# Substitutions in a minibinder against a FkbM domain protein

The target is a methyltransferase FkbM domain-containing protein from Bacteroidota.

Target sequence: MERNDKLKRLEYWVKARIGKIAFIDVEEKRAKEWYGNGYGGFYVDPSLVPDNAIVYSFGIGEDISFDKAIIAKHGSKVFGFDPTPKSINYVRNNETPEQFYFHPYGLGEKTEMVTFHLPKNKDHVSGSVYDHSLVNEKDSVEVLLKDFNEIVKDLGHTHIDVLKMDIEGSEYVVMDGILNSGIPIKQILVETHERFFENGKERGKKFFKQLHDHGYRIFAISDTYQEISLVKSH

Starting binder: DGPPLVLIFKKDDGLSVQAVIRTSNGLDVKEAPLDEDLYEEFRKAARKAKSREEAQKAIQDLVSKVPGLKN

The predicted pose of the binder on its target:
């Protein structure tokens, strides 16, 4: 990890200098703790997570180590969302904590059925709307996405303590709806996917500017520079 | 138990549908072949839905019409 961290920091610096990704930095220092394994974790400020916290976890994949950690540490209620057959099978075939509430739909800009192309090879991770290089163009699945306001209304929540997001490039189109929902969210934890887009730097700059304009400040950044933790400061 | 949701698969051997229900014991998943006429009926109803209730009705109607999806 330590040797790999130096290589990742150099890679980040090079990508930022040649204009492939947006520059980001910690804007507000806070206590931080890594929740989850090395592949699916995020920094959290545990001092801002109340007992029985309401946690939204968008994008489950086959890894709920973050969700398990925040449940174990704080007794949180974690609402997990993933529309993919792979995640549905994972939850169906594995024991999950009582406080983990899985919903077989994803987060989208609007509520609709969308088409996911299925992987060419079962050893590849998942299908994607934005990345066709690893998918079978003939095989597809239509899955449900819901807009953020509908999700929160359906669950009857008026605030969220932690919102985690790893949704394979959709974060850039859904964040506006989240930030303008009127739902208070104390911490936003996001994995970014600038690398999926030709204009990734511009997408990243716009994304972090709108978060900043809504009072969010970066307090932690993962060693890969892809998992970003923000707190509502204003 | 939560309301059913559906996933619609399109593969070389035709259409199929999974109905997914969240239960107290986890997920209940049923799968069955899907007739193309039923799929088109569902698509039209889902596209016209203007409310949560109308969208859910389209799903319930589909589930009720596919023999292998009953609980």
């Amino acid at each position: 990890m330590e040797r790999n961290d130096k290589l990742k920091r150099l890679e980040y610096w090079v990508k930022a200098r040649i204009g492939k990704i947006a520059f980001i930095d910690v804007e507000e220092k806070r206590a931080k703790e890594w929740y989850g394994n090395g592949y699916g974790g995020f920094y959290v400020d545990p001092s801002l997570v109340p007992d029985n916290a309401i946690v939204y976890s968008f994008g489950i994949g086959e890894d709920i180590s973050f969700d398990k950690a925040i449940i174990a540490k704080h007794g949180s209620k974690v609402f997990g969302f993933d529309p993919t057959p792979k995640s549905i099978n994972y939850v169906r075939n594995n024991e999950t904590p009582e406080q983990f509430y899985f919903h077989p739909y994803g987060l989208g800009e609007k509520t609709e059925m969308v088409t996911f192309h299925l992987p060419k090879n079962k050893d590849h991770v998942s299908g994607s709307v934005y990345d066709h290089s690893l998918v079978n163009e003939k095989d597809s699945v239509e899955v449900l996405l819901k807009d953020f306001n509908e999700i929160v209304k359906d669950l009857g929540h008026t605030h969220i303590d932690v919102l985690k997001m790893d949704i394979e490039g959709s974060e850039y189109v859904v964040m506006d709806g989240i930030l303008n929902s009127g739902i208070p969210i104390k911490q936003i934890l996001v994995e970014t996917h600038e690398r999926f887009f030709e204009n990734g730097k511009e997408r990243g700059k716009k994304f972090f500017k709108q978060l900043h304009d809504h009072g969010y400040r970066i307090f932690a950044i993962s060693d890969t520079y892809q998992e970003i933790s923000l707190v509502k400061s204003h | 138990d939560g309301p059913p949701l559906v996933l619609i698969f399109k593969k070389d051997d035709g259409l199929s549908v999974q109905a997914v229900i969240r239960t107290s014991n986890g997920l209940d998943v049923k799968e069955a072949p899907l007739d193309e006429d039923l799929y088109e009926e569902f698509r039209k109803a889902a596209r016209k839905a203007k409310s949560r209730e109308e969208a859910q009705k389209a799903i319930q109607d589909l589930v009720s019409k596919v023999p292998g999806l009953k609980n």

Every structure and binding outcome here is computed, and none has been measured.

## R to V at position 22

What happens when a long, charged side chain in the binder's second strand becomes small and nonpolar?

Result: Predicted binding is improved. R22 lies against target H103, whereas V22 meets neighboring P104, whose nonpolar ring probably suits valine. Binder V29 gains a backbone hydrogen bond to target R92, though binder L5 loses target L144. This variant becomes the template for further substitutions.

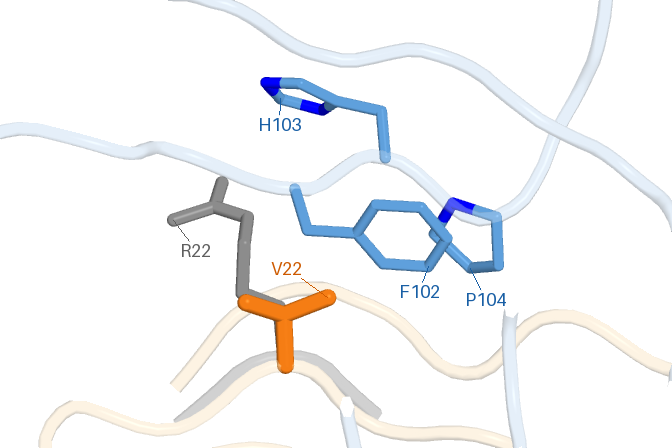
R to V at position 22, with the old side chain gray, the new one orange, and target F102, H103 and P104 blue. Here and below, any dashes link polar atoms that lie close in one sampled model; the discussion ignores those that don't recur across predictions.

## V to W at position 22

How does tryptophan fare in the same spot?

Result: Predicted affinity decreases sharply. W22 only grazes target F102 and P104, and other contacts disappear, including binder K10's salt bridge to target E142. The bulky ring may unsettle the wider interface, and V22 stays.

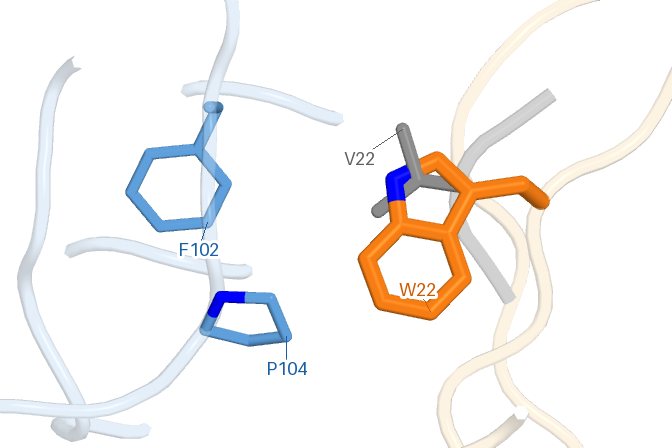
V to W at position 22, beside target F102 and P104.

## L to W at position 27

What does tryptophan do in the binder's third strand?

Result: The variant is predicted to bind much more weakly. L27 nestles against target I88, V91, R92 and F102, a largely nonpolar patch. With W27 the binder cannot be placed reliably, perhaps because the ring is too large. Leucine remains.

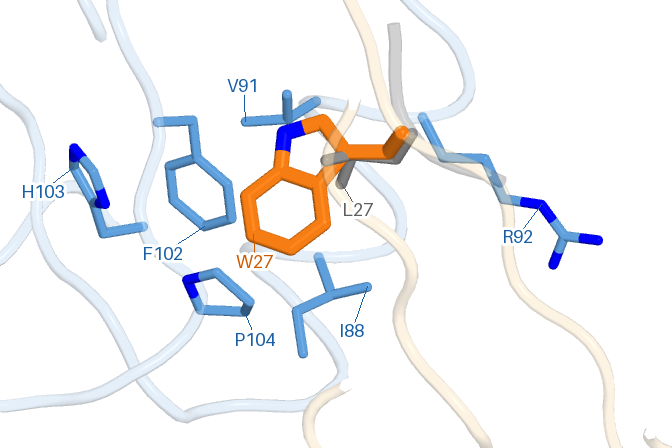
L to W at position 27, overlaid on the template's pose near target I88, V91, R92 and F102.

## L to W at position 7

And the same substitution in the first strand?

Result: Predicted binding is greatly reduced. L7 spans target P85 and I88 on a helix and V141 and V143 on a strand. W7 yields no dependable arrangement, suggesting limited room between them. L7 is kept.

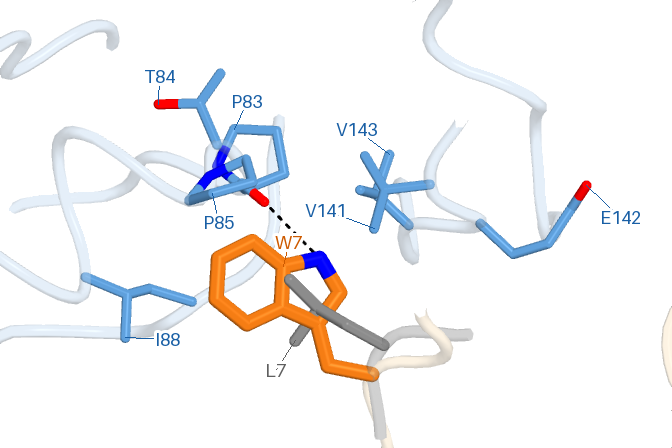
L to W at position 7, among target P85, I88, V141 and V143.

## Y to F at position 39

What follows from removing a hydroxyl in the binder's first helix?

Result: Predicted affinity decreases steeply. Y39 rests against target E142 and hydrogen bonds to it, while F39 keeps no consistent target contact. The hydroxyl probably anchors the ring to the glutamate, and the template retains it.

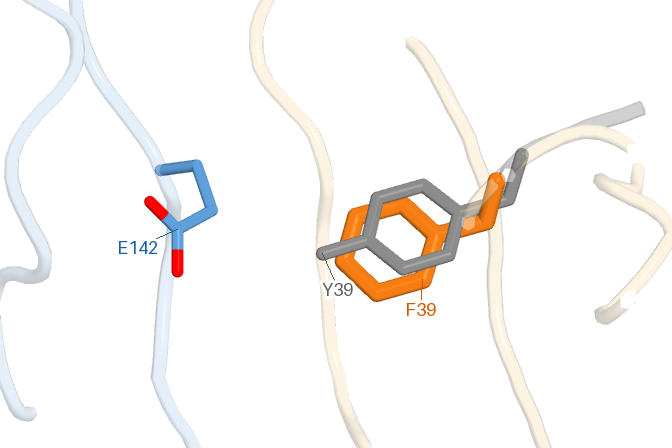
Y to F at position 39, beside target E142.

## L to F at position 7, K to Y at position 11

How do two aromatics fare in the first strand and the following loop?

Result: The pair is predicted to bind far more weakly and is dropped. In the template, L7 occupies its nonpolar site and K11 touches target D139; the variant's placement is uncertain. Crowding at position 7 would fit the tryptophan result, but either substitution could be responsible.

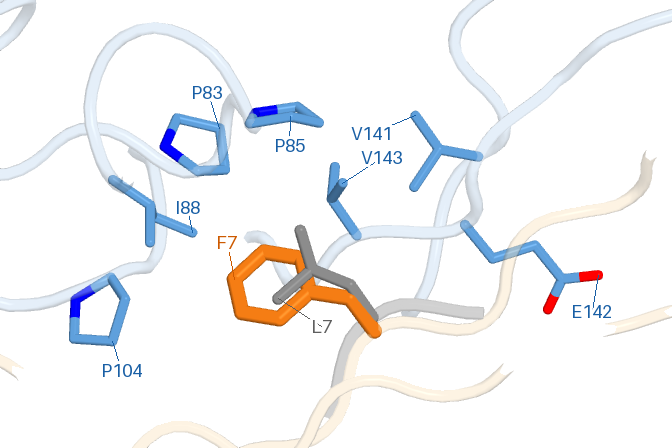
L to F at position 7, overlaid on the template's pose near target P85, I88, V141 and V143.

## F to K at position 9

What if a first-strand aromatic gives way to a positive charge?

Result: Predicted binding is strongly reduced, so F9 stays. Its ring contacts target P85, L118 and V141, whereas K9 produces no convincing complex. These nonpolar neighbors likely offer little compensation for stripping water from lysine's charge.

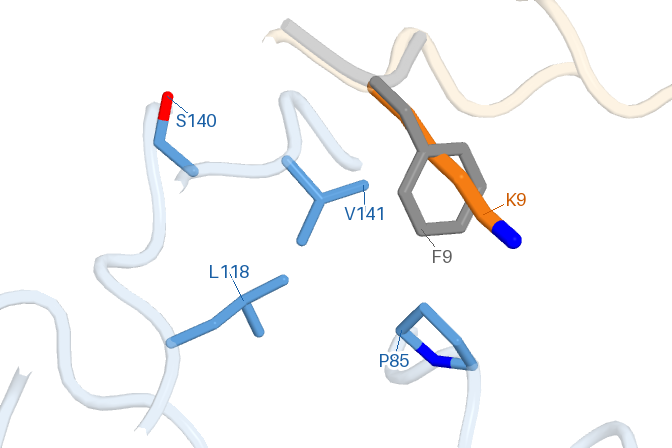
F to K at position 9, near target P85, L118 and V141.

## L to V at position 5

Does a shorter side chain matter earlier in that strand?

Result: Predicted affinity increases, and this variant becomes the template. L5 touches target P104 and Y105; V5 keeps P104 and trades Y105 for L144. Valine's preference for strands may contribute alongside the shifted packing.

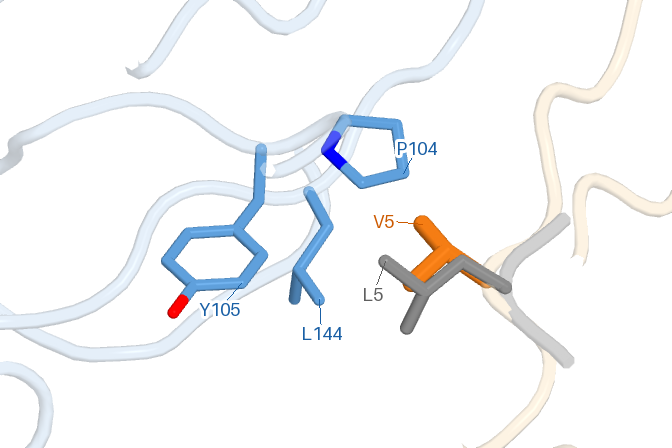
L to V at position 5, with target P104, Y105 and L144.

## V to F at position 6, I to K at position 8

What comes of adding a ring and a charge on either side of binder L7?

Result: Predicted binding is heavily reduced, and neither substitution is kept. V6 only brushes target M113 and E142, while I8 pairs with E142 through a backbone hydrogen bond. The variant has no reliable binding geometry, and this comparison cannot separate the two effects.

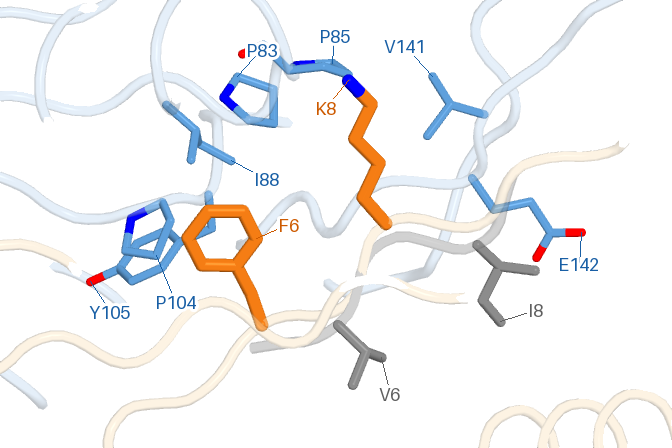
V to F at position 6 and I to K at position 8, overlaid on the template's pose near target P85, V141 and E142.

## D to E at position 12, L to Y at position 27

How does a longer acidic loop residue combine with a third-strand tyrosine?

Result: This variant is predicted to bind much more weakly and is set aside. D12 sits near the like charge of target D139, whereas E12 forms a salt bridge with target K138 and a backbone hydrogen bond to D139. Y27 adds hydrogen bonds to the target backbone at I88 and R92 but loses leucine's contact with F102. Poorer nonpolar packing may outweigh the new polar bonds, although neither substitution is isolated.

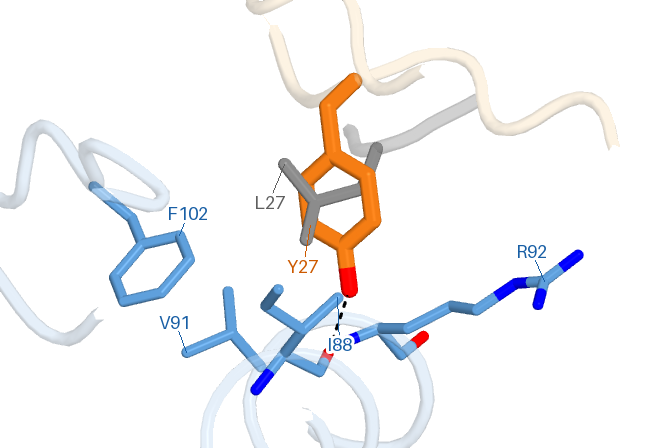
L to Y at position 27, against target I88, V91, R92 and F102.

## R to S at position 52, A to L at position 55

What happens when one side chain shrinks and another grows in the binder's second helix?

Result: The variant is predicted to bind more tightly, and both substitutions enter the template. S52 keeps arginine's contact with target E150 but gives up its salt bridge to D154. L55 reaches target T111 and E112, where alanine has no lasting contact, and binder E53 gains a salt bridge to target K153. The extra packing, the new charge pair or both could explain the gain.

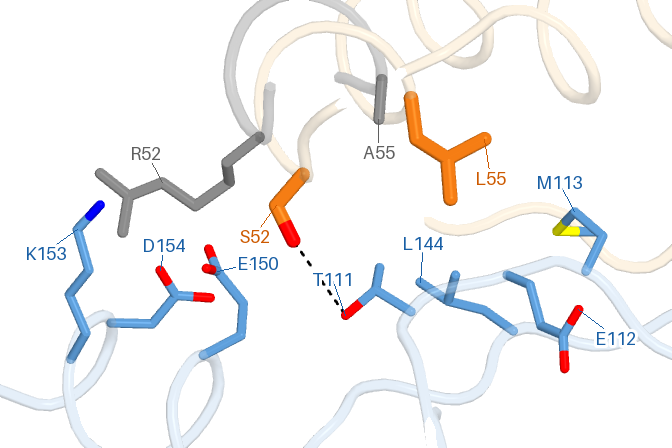
R to S at position 52 and A to L at position 55, near target T111, E112, E150, K153 and D154.

## Q to F at position 18, S to R at position 52

What if arginine returns, together with a second-strand phenylalanine?

Result: Predicted affinity decreases, leaving the template as it is. Neither Q18 nor F18 steadily engages the target. R52 regains its salt bridge to target D154 but sits near positively charged K153, which loses its pairing with binder E53. That trade may be unfavorable, though an indirect effect of F18 remains possible.

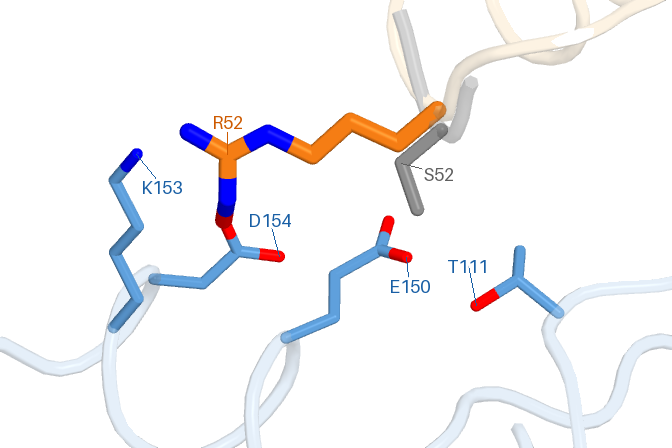
S to R at position 52, near target E150, K153 and D154.

## I to K at position 8

What does this lysine do with binder V6 left in place?

Result: Predicted binding is sharply reduced, so I8 stays. Lysine alone is enough to leave the binder's position unresolved. I8's hydrogen bond to target E142 uses backbone atoms that lysine also has, so that contact does not explain the loss. Isoleucine may help hold the strand in shape.

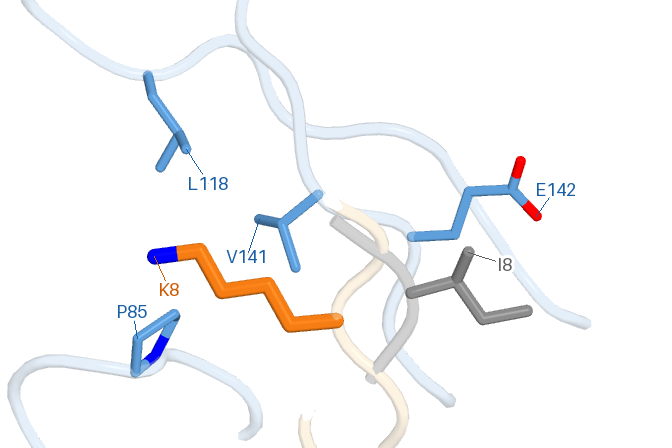
I to K at position 8, overlaid on the template's pose near target V141 and E142.

## L to I at position 27

Does moving the side chain's branch point make a difference?

Result: Predicted binding is essentially unchanged, and the template keeps leucine. I27 preserves contact with target V91, R92 and F102 while losing I88. Similar size and nonpolar character appear sufficient.

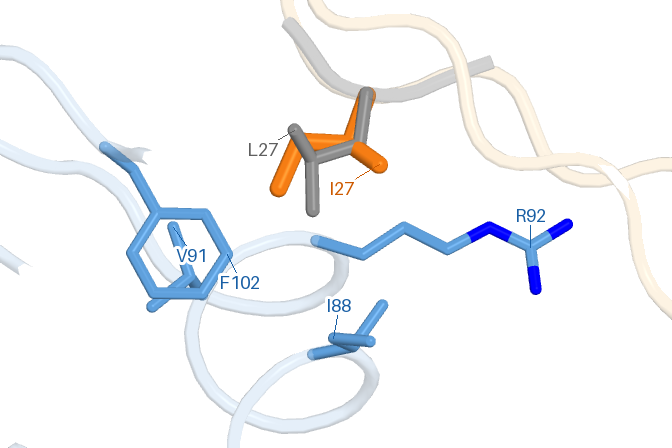
L to I at position 27, with target I88, V91, R92 and F102.

## L to E at position 27

How does a negative charge fare here, close to target R92?

Result: Predicted affinity decreases greatly, and leucine stays. Glutamate could in principle pair with the arginine, but no trustworthy complex emerges. Leucine's other partners, target I88, V91 and F102, probably make poor surroundings for a charge.

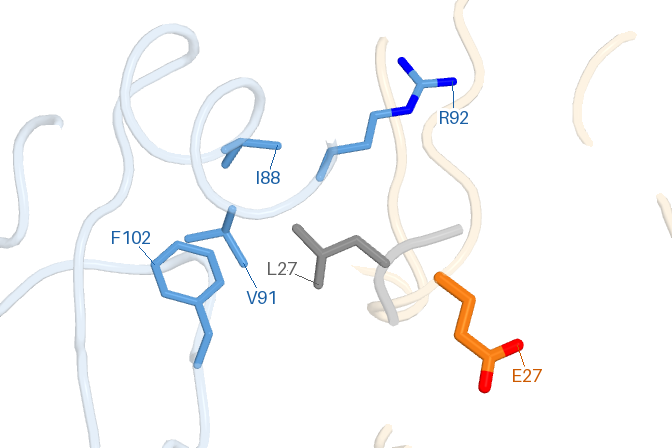
L to E at position 27, overlaid on the template's pose near target I88, V91, R92 and F102.

## What this target wants from a binder

The best design carries L to V at position 5, R to V at position 22, R to S at position 52 and A to L at position 55. It is predicted to bind far more tightly than the starting binder.

Final binder: DGPPVVLIFKKDDGLSVQAVIVTSNGLDVKEAPLDEDLYEEFRKAARKAKSSEELQKAIQDLVSKVPGLKN

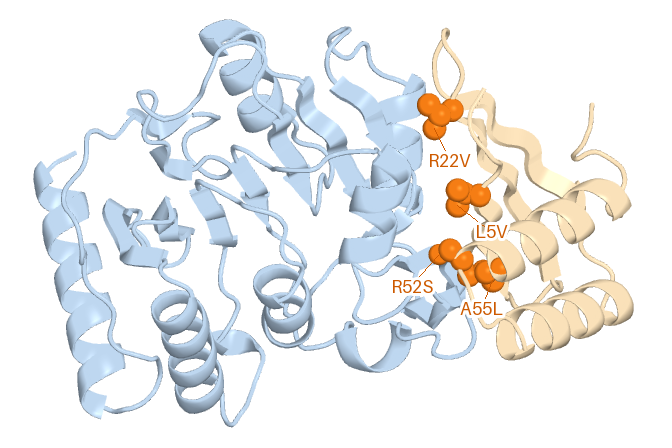
The final complex, with the target pale blue, the binder pale orange and side chains that differ from the start as orange spheres.

The predictions favor a binder strand that pairs with the target backbone, I8 with target E142 and K10 with target S140. Along it, they favor leucine at position 7 and phenylalanine at 9, covering the nonpolar surface around target P85 and V141. Position 39 does better with tyrosine, whose hydroxyl can bond to target E142.

Around target P104, compact valines are preferred at binder positions 5 and 22, while leucine or isoleucine at 27 suits the patch by target V91 and F102. In the binder's second helix, S52 and L55 are favored as a pair, with E53 meeting target K153.

The predictions argue against tryptophan at binder positions 7, 22 and 27, lysine at 8 and 9, and glutamate at 27. Extra hydrogen bonds and salt bridges do not by themselves ensure tighter predicted binding.